A binder for this site on a RelE/ParE family toxin, from a type II toxin-antitoxin system of Nitrososphaerota, had to deal with mixed chemistry. Helices presented a patch of nonpolar side chains, which shed water readily, while around it lay charged and polar groups, which are costly to bury without a partner. The binder was a nanobody, varied by one replacement at a time. All structures and effects on binding described here were inferred by computation, and none was observed in an experiment.

Target sequence: MNEVKGGLKFMRFFGSLQKSDRFYKEIDSIPETVRDNPQIGDRIQYERIPKCYIAVYGIPNLFRVELSRGWRLVYSLTGKQDQKTIYILEIFDHKDYERRFRY

Starting nanobody: QVQLQESGGGLVQAGGSLRLSCAASGTTSGIRVMGWYRQAPGKERELVASIIGLNWTDYADSVKGRFTISRDNAKNTVYLQMNSLKPEDTAVYYCAVARKYEDMKEGTGPYWGQGTQVTVSS

Predicted complex (target, then binder):
Amino acid sequence: MNEVKGGLKFMRFFGSLQKSDRFYKEIDSIPETVRDNPQIGDRIQYERIPKCYIAVYGIPNLFRVELSRGWRLVYSLTGKQDQKTIYILEIFDHKDYERRFRY
Amino acid sequence: QVQLQESGGGLVQAGGSLRLSCAASGTTSGIRVMGWYRQAPGKERELVASIIGLNWTDYADSVKGRFTISRDNAKNTVYLQMNSLKPEDTAVYYCAVARKYEDMKEGTGPYWGQGTQVTVSS
């Protein structure tokens, strides 16, 4: 069975979000969505992955999913074909995403 | 303040299962993170599992695949299903709740239950 884990930055964000926020339910549903379909996001070309992700996390890949209100969520996949770990790294609004990924 | 009522501990043979429950009452509106810590004799208290919302769970490596944390949205109640228990799981298990993720993660800010003993015999 695939596993979904949240990184520190992401978990800090979600843990501060109000339960009444419409965005809360969308974020809370992410593990179910990506567990069943780990490659739902767009794969970011290796050359475009910010070097800090590679250096700090040692990740082999990076995927991006668009959320409501122009927000983006980035994650990495590791592990075996039927026992993948989906590691949710960060979530950004549109402006912060462009700054990190240099549009 | 927050009151935590734990239940479900006890004595079980290795390979067995237990289900812990913890109900939070009192001033609960700001609680965003629920979880379980444990402390074995002579050891430091360690985070076993935490949950935000219904679906964002985290586990200590030593229990991954064997323990499952869950919560009831309507009742401010958190559960720990413990399967394939080992003697090394013997500890007092503490329910914990926090307003911030960092408080749960660091163990410096959660509200604590009184603990329930889990004993796994070989």
């Amino acid at each position: 069975m695939n596993e979904v884990k949240g990184g520190l930055k992401f978990m800090r964000f979600f843990g501060s979000l109000q339960k009444s926020d419409r965005f809360y339910k969308e974020i809370d549903s992410i593990p179910e969505t990506v567990r069943d379909n780990p490659q739902i996001g767009d794969r970011i070309q290796y050359e475009r992955i910010p070097k800090c992700y590679i250096a700090v996390y040692g990740i082999p890949n990076l995927f991006r999913v668009e959320l409501s209100r122009g927000w983006r969520l980035v994650y990495s996949l590791t592990g075996k074909q039927d026992q993948k770990t989906i590691y949710i790294l960060e979530i950004f609004d549109h402006k912060d995403y462009e700054r990190r990924f240099r549009y | 303040q927050v009151q935590l009522q734990e239940s479900g501990g006890g004595l079980v043979q290795a390979g067995g299962s237990l289900r812990l429950s913890c109900a939070a009452s009192g001033t609960t509106s700001g609680i965003r993170v629920m979880g379980w810590y444990r402390q074995a004799p002579g050891k430091e208290r360690e985070l076993v599992a935490s949950i935000i919302g219904l679906n964002w769970t985290d586990y200590a490596d030593s229990v991954k695949g064997r323990f499952t944390i869950s919560r009831d949205n309507a009742k401010n109640t958190v559960y720990l299903q413990m399967n394939s228990l080992k003697p090394e799981d013997t500890a007092v298990y503490y329910c914990a709740v926090a307003r911030k993720y960092e408080d749960m993660k660091e163990g410096t800010g959660p509200y604590w239950g009184q603990g329930t003993q889990v004993t796994v015999s070989s």

Residues are numbered sequentially along each chain, without an antibody numbering scheme. In the starting model, the nanobody's CDR1 lay beside target residues S16 to K19, CDR2 covered the helical surface that includes M11, F14 and D28, and CDR3 reached L8, M11 and R12.

The first candidate was R32Q, in CDR1. The arginine had rested against target S16 and formed hydrogen bonds with Q18 and the backbone of L17. Predicted binding was about the same, and the starting design was kept. The glutamine gave up those contacts and lay against target G15 instead, which suggested that the arginine's hydrogen bonds brought little net gain, as is common where water can supply similar ones.

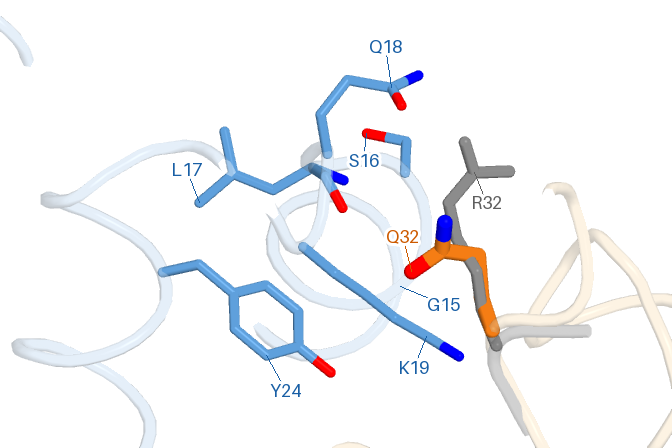
R32Q beside target G15 to K19 and Y24, with the old side chain in gray, the new one in orange and target residues in blue. Each close-up shows one of several predicted models, with close polar atoms joined by dashes; the text follows the consensus of the predictions, so the two can differ.

In CDR3, Y101V put a small, branched side chain in place of a tyrosine that touched target L8, M11 and R12. The replacement was predicted to be neutral and was not carried forward. Valine reached only M11, and contacts shifted elsewhere. Binder R32 moved a hydrogen bond from the backbone of target L17 to that of G15, binder W56 gained target V4, and binder D58 came near the like charge of target E3. Binder I52 lost target G15, and binder G53 lost its hydrogen bond to target Y24. These gains and losses may have roughly cancelled.

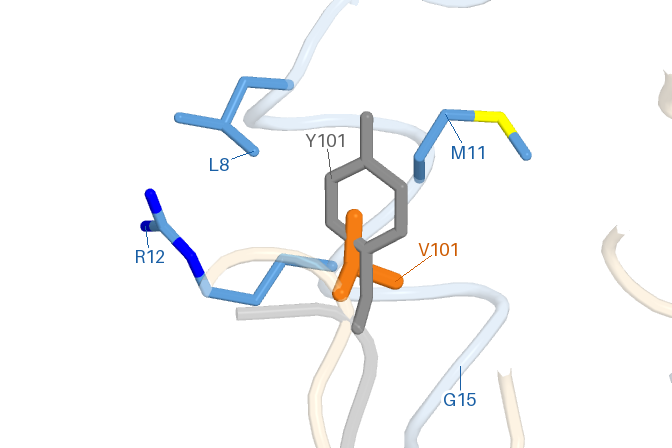
Y101V with target L8, M11, R12 and G15.

I31E introduced an acid into CDR1, at a residue whose backbone was hydrogen-bonded to target K19. Computed binding hardly moved, so isoleucine stayed. The glutamate lay against K19 without that hydrogen bond and formed no salt bridge. Placing opposite charges near each other was apparently not enough to make a useful pair.

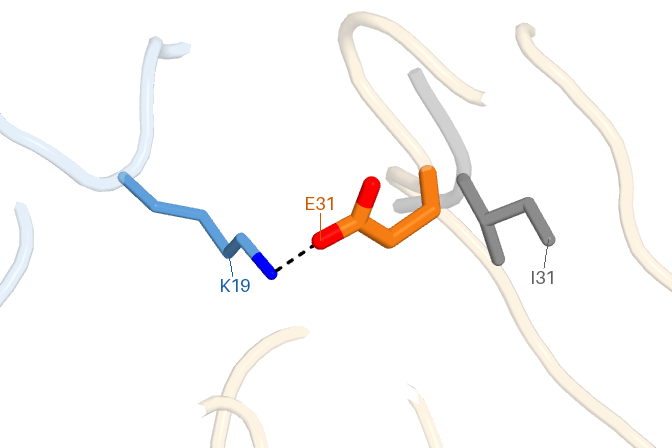
I31E next to target K19.

The next candidate, I52E, changed a CDR2 isoleucine that sat against target M11, F14 and G15. It was a far poorer predicted binder than the starting design and was set aside. The nanobody could no longer be placed reliably on the target, so no new contacts could be assigned. The likely cause was the cost of stripping water from a carboxylate and pressing it onto a nonpolar surface that offered no countercharge.

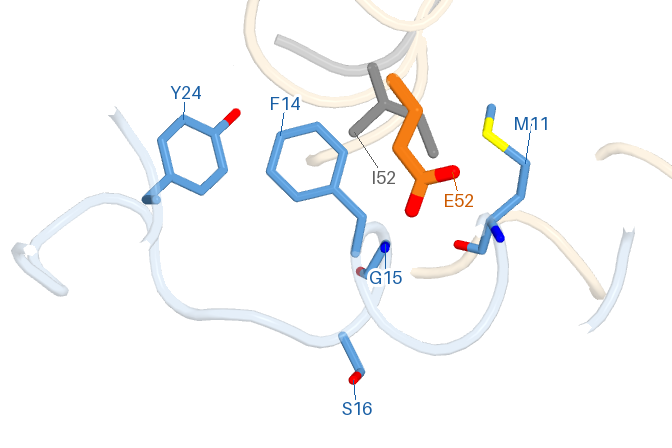
I52E laid onto the earlier design's pose, with target M11, F14, G15, S16 and Y24.

E102Y exchanged a CDR3 glutamate for an aromatic residue. The glutamate had lain along target R12 and formed a salt bridge with it. Predicted binding was much weaker, and the tyrosine was dropped. No dependable model of the complex emerged, but losing the charge that paired with R12 was a plausible reason, perhaps compounded by the bulk of the ring.

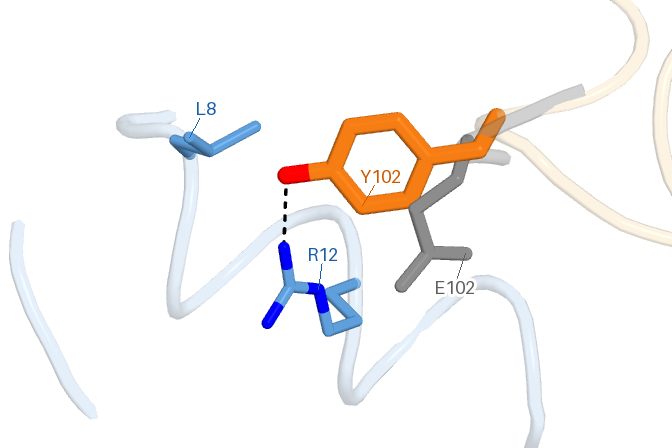
E102Y with target L8 and R12.

Y101F removed only the hydroxyl from the binder tyrosine that contacted target L8, M11 and R12. Computed binding went down sharply, and tyrosine was retained. The variant's position on the target was uncertain, and the earlier contacts did not explain the result. The hydroxyl had shown no hydrogen bond to the target, and valine, which also lacks it, had been tolerated.

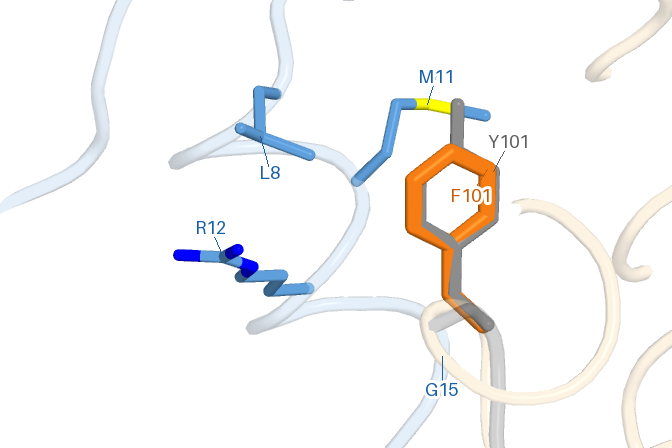
Y101F among target L8, M11, R12 and G15.

Back in CDR2, G53R added a long, positively charged side chain to a glycine whose backbone made a hydrogen bond with target Y24. This was predicted to be strongly deleterious, leaving the starting design as the best design so far. With no trustworthy pose, the cause could only be inferred. Arginine may have crowded the interface or been repelled by target K19, or the loop may have needed a backbone shape that glycine adopts more easily.

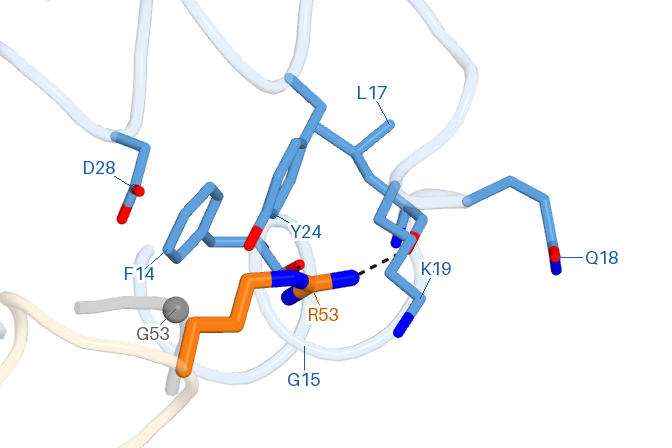
G53R with nearby target residues, including F14, K19, Y24 and D28.

E102D shortened by one methylene the binder glutamate that leaned on target R12 and paired with its charge. Predicted binding was stronger, and this became the best design so far. Aspartate kept both the side-chain contact and the salt bridge, so the contacts alone did not account for the gain. Set beside the tyrosine result, it did support the idea that a negative charge suited this position.

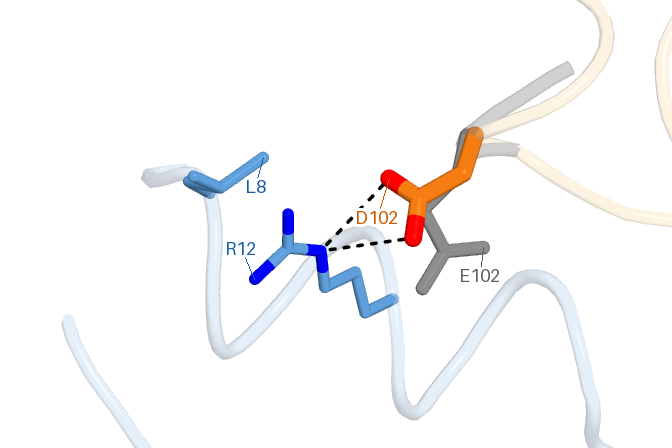
E102D beside target L8 and R12.

With D102 in place, I31E was tried again, the isoleucine still making its backbone hydrogen bond to target K19. The candidate was neither a better nor a poorer predicted binder to any clear degree, and it was not kept. This time the glutamate had no persistent contact with the target. In both backgrounds, position 31 appeared to contribute little.

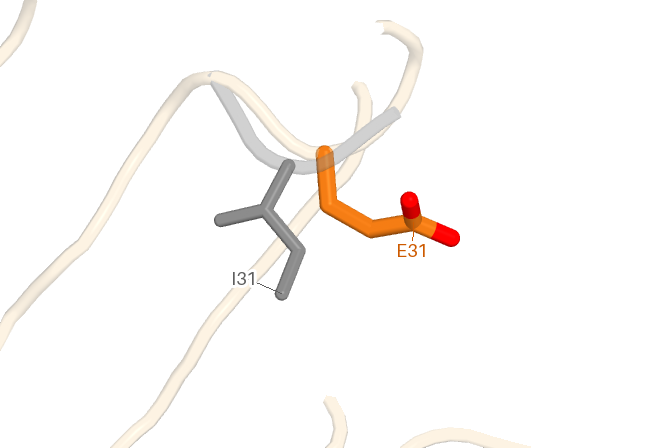
I31E, with no target residue close enough to be drawn.

W56D put a small acid in place of the CDR2 tryptophan. That residue had nestled among target V4, G6, F10, M11, F14, I30, P31 and I88 and made a hydrogen bond to the backbone of I27. Computed binding fell far below that of the best design so far, and the replacement was discarded. No reliable bound arrangement was found. Aspartate could not fill the space of an indole ring, and it probably added the penalty of a charge in a largely hydrophobic pocket.

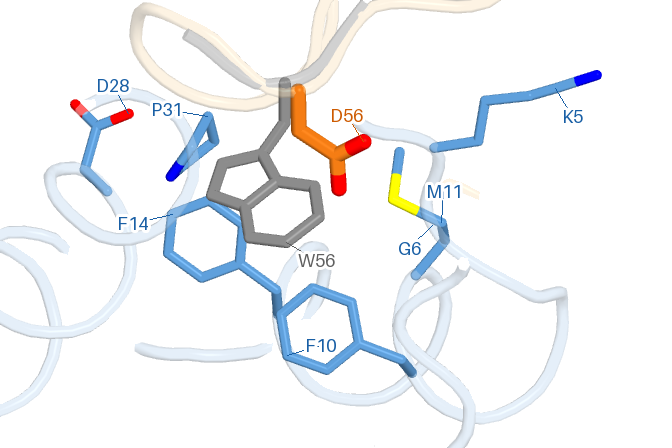
W56D superimposed on the earlier design's pose, with target residues including F10, M11, F14 and P31.

R32Y returned to the CDR1 arginine, which touched target S16 and was hydrogen-bonded to Q18 and the L17 backbone. The result was a much poorer predicted binder, so arginine remained. The model did not settle on a credible complex. Because glutamine had given up the same charge and hydrogen bonds without apparent harm, the likelier trouble was fitting a broad, rigid ring against this target loop.

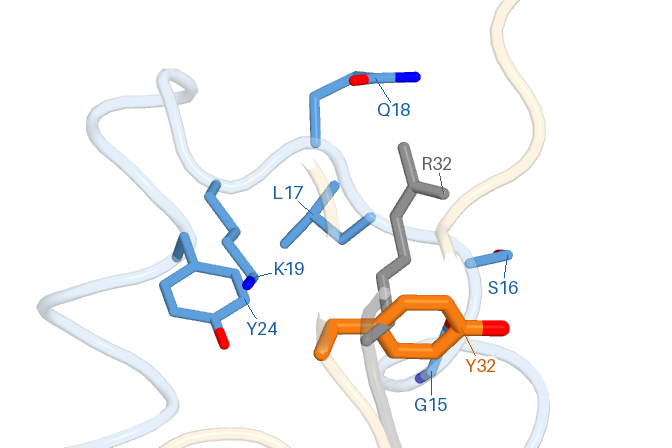
R32Y laid onto the earlier design's pose, alongside target G15 to K19 and Y24.

E106Y changed a CDR3 glutamate that had no lasting contact with the target. It was predicted to be beneficial, and the best design so far now carried E102D/E106Y. The tyrosine only grazed target L8 and R12, too lightly to explain the gain with any certainty. It may have given a little cover to their nonpolar atoms or helped to hold CDR3 in a suitable shape.

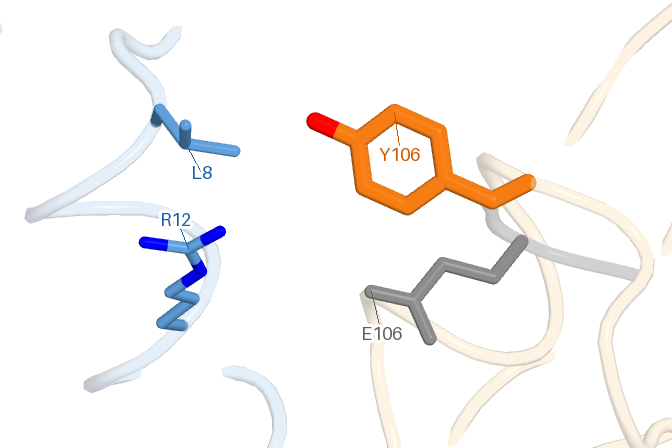
E106Y with target L8 and R12.

At the same position, Y106D swapped that tyrosine, with its glancing contact to target L8 and R12, for a short acid. Computed binding went down, and Y106 was kept. Aspartate made no stable contact, and the neighboring binder residue K105 lost its contact with target L8. Both acids had now fared worse than tyrosine, consistent with the ring helping this stretch of CDR3 sit near L8.

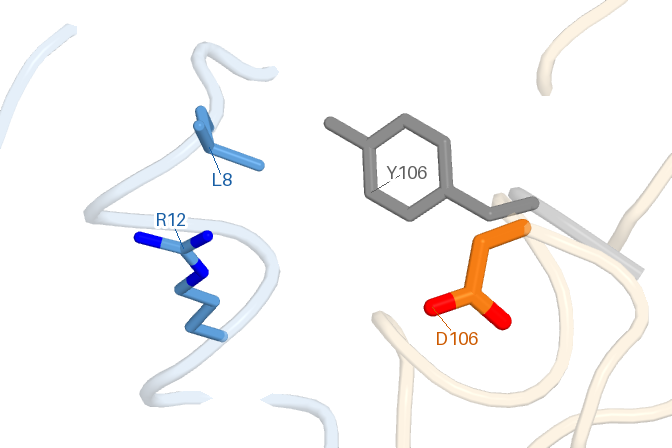
Y106D near target L8 and R12.

L54K placed a positive charge on a CDR2 residue whose backbone was hydrogen-bonded to target D28. Predicted binding was essentially unchanged, and leucine stayed. Lysine preserved the backbone bond but formed no salt bridge with D28. Since the interaction ran through the main chain, the choice between these side chains probably mattered little.

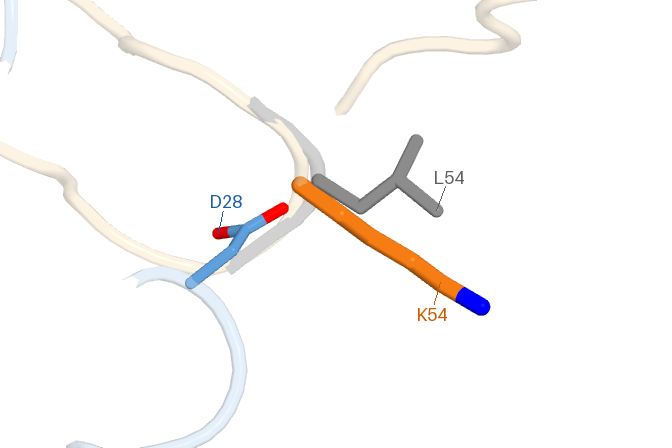
L54K beside target D28.

I52M replaced the branched binder isoleucine on target M11, F14 and G15 with a longer, more flexible nonpolar residue. This candidate was a better predicted binder, making I52M/E102D/E106Y the best design so far. Methionine touched the same target residues, while nearby polar contacts rearranged. Binder R32 traded its hydrogen bonds to target L17 and Q18 for one to the G15 backbone, and it came close to the like charge of K19. Binder G53 lost its bond to target Y24. Methionine may have molded itself to the nonpolar patch well enough to outweigh those losses, a reading that also fitted the poor result with glutamate.

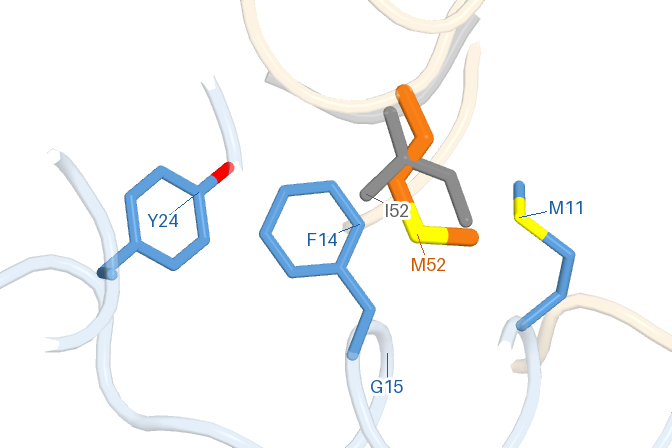
I52M with target M11, F14, G15 and Y24.

D102E then restored the longer acid where the binder's aspartate formed a salt bridge with target R12. The replacement was predicted to be neutral, and D102 was retained. Glutamate kept the bridge and also lay along the arginine's side chain. The earlier advantage of aspartate thus seemed to depend on the rest of the design, with charge mattering more consistently than length.

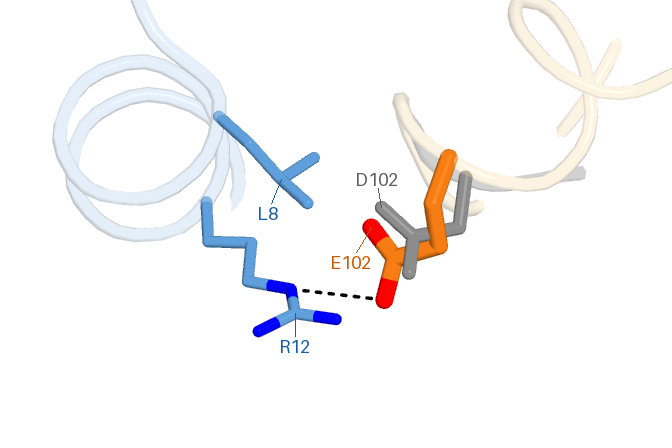
D102E with target L8 and R12.

G30S added a small polar side chain to a CDR1 glycine that made no sustained contact with the target. Computed binding stayed about level, and the replacement was not adopted. Serine did not engage the target either, as might be expected of a modest change outside the contact surface.

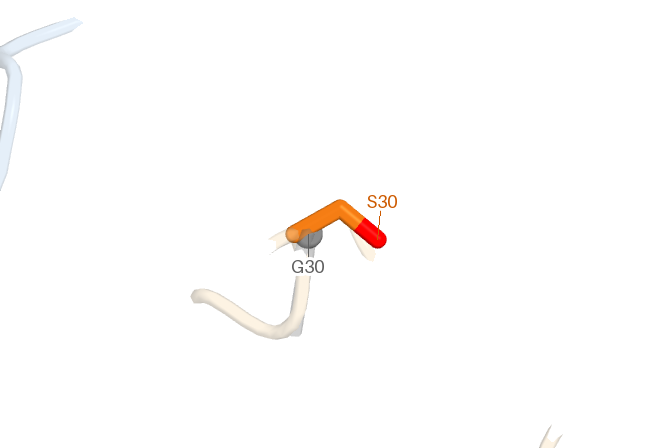
G30S, with no target residue near enough to appear.

The best design overall was I52M/E102D/E106Y. Its predicted binding was far stronger than that of the starting nanobody, although its interface was modelled with only moderate confidence.

Final nanobody: QVQLQESGGGLVQAGGSLRLSCAASGTTSGIRVMGWYRQAPGKERELVASIMGLNWTDYADSVKGRFTISRDNAKNTVYLQMNSLKPEDTAVYYCAVARKYDDMKYGTGPYWGQGTQVTVSS

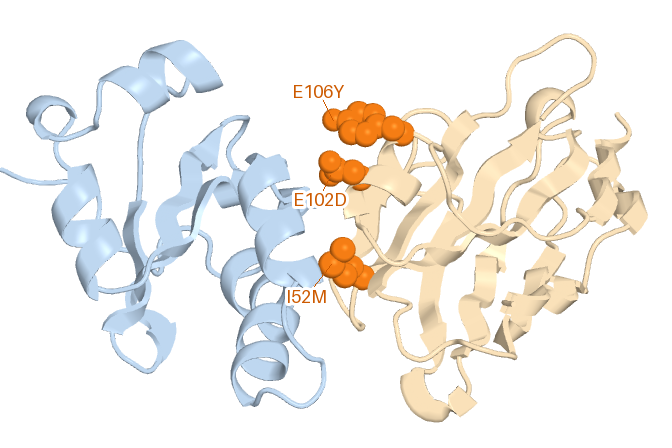
The whole final complex, with the target in pale blue, the binder in pale orange and the side chains changed by I52M/E102D/E106Y as orange spheres.

For this target, the predictions favored a hydrophobic center supplied by CDR2. Binder W56 filled the pocket around target F10, M11, F14 and P31, and position 52 needed a nonpolar side chain, with methionine the best of those tried. Glycine was preferred to arginine at binder position 53, while the backbones of L54 and N55 held target D28. In CDR3, the predictions favored an acid at 102 to pair with target R12, tyrosine or valine at 101 against target M11, and tyrosine over an acid at 106, despite its marginal contact. Binder K64 formed a salt bridge with target E3, but like N55 it was never varied.

The replacements tried at binder positions 30, 31 and 54 made little predicted difference, and position 32 accepted either arginine or glutamine, both flexible and polar. The predictions argued most strongly against an acid at 52 or 56, arginine at 53, tyrosine at 32 or 102, and the seemingly conservative phenylalanine at 101.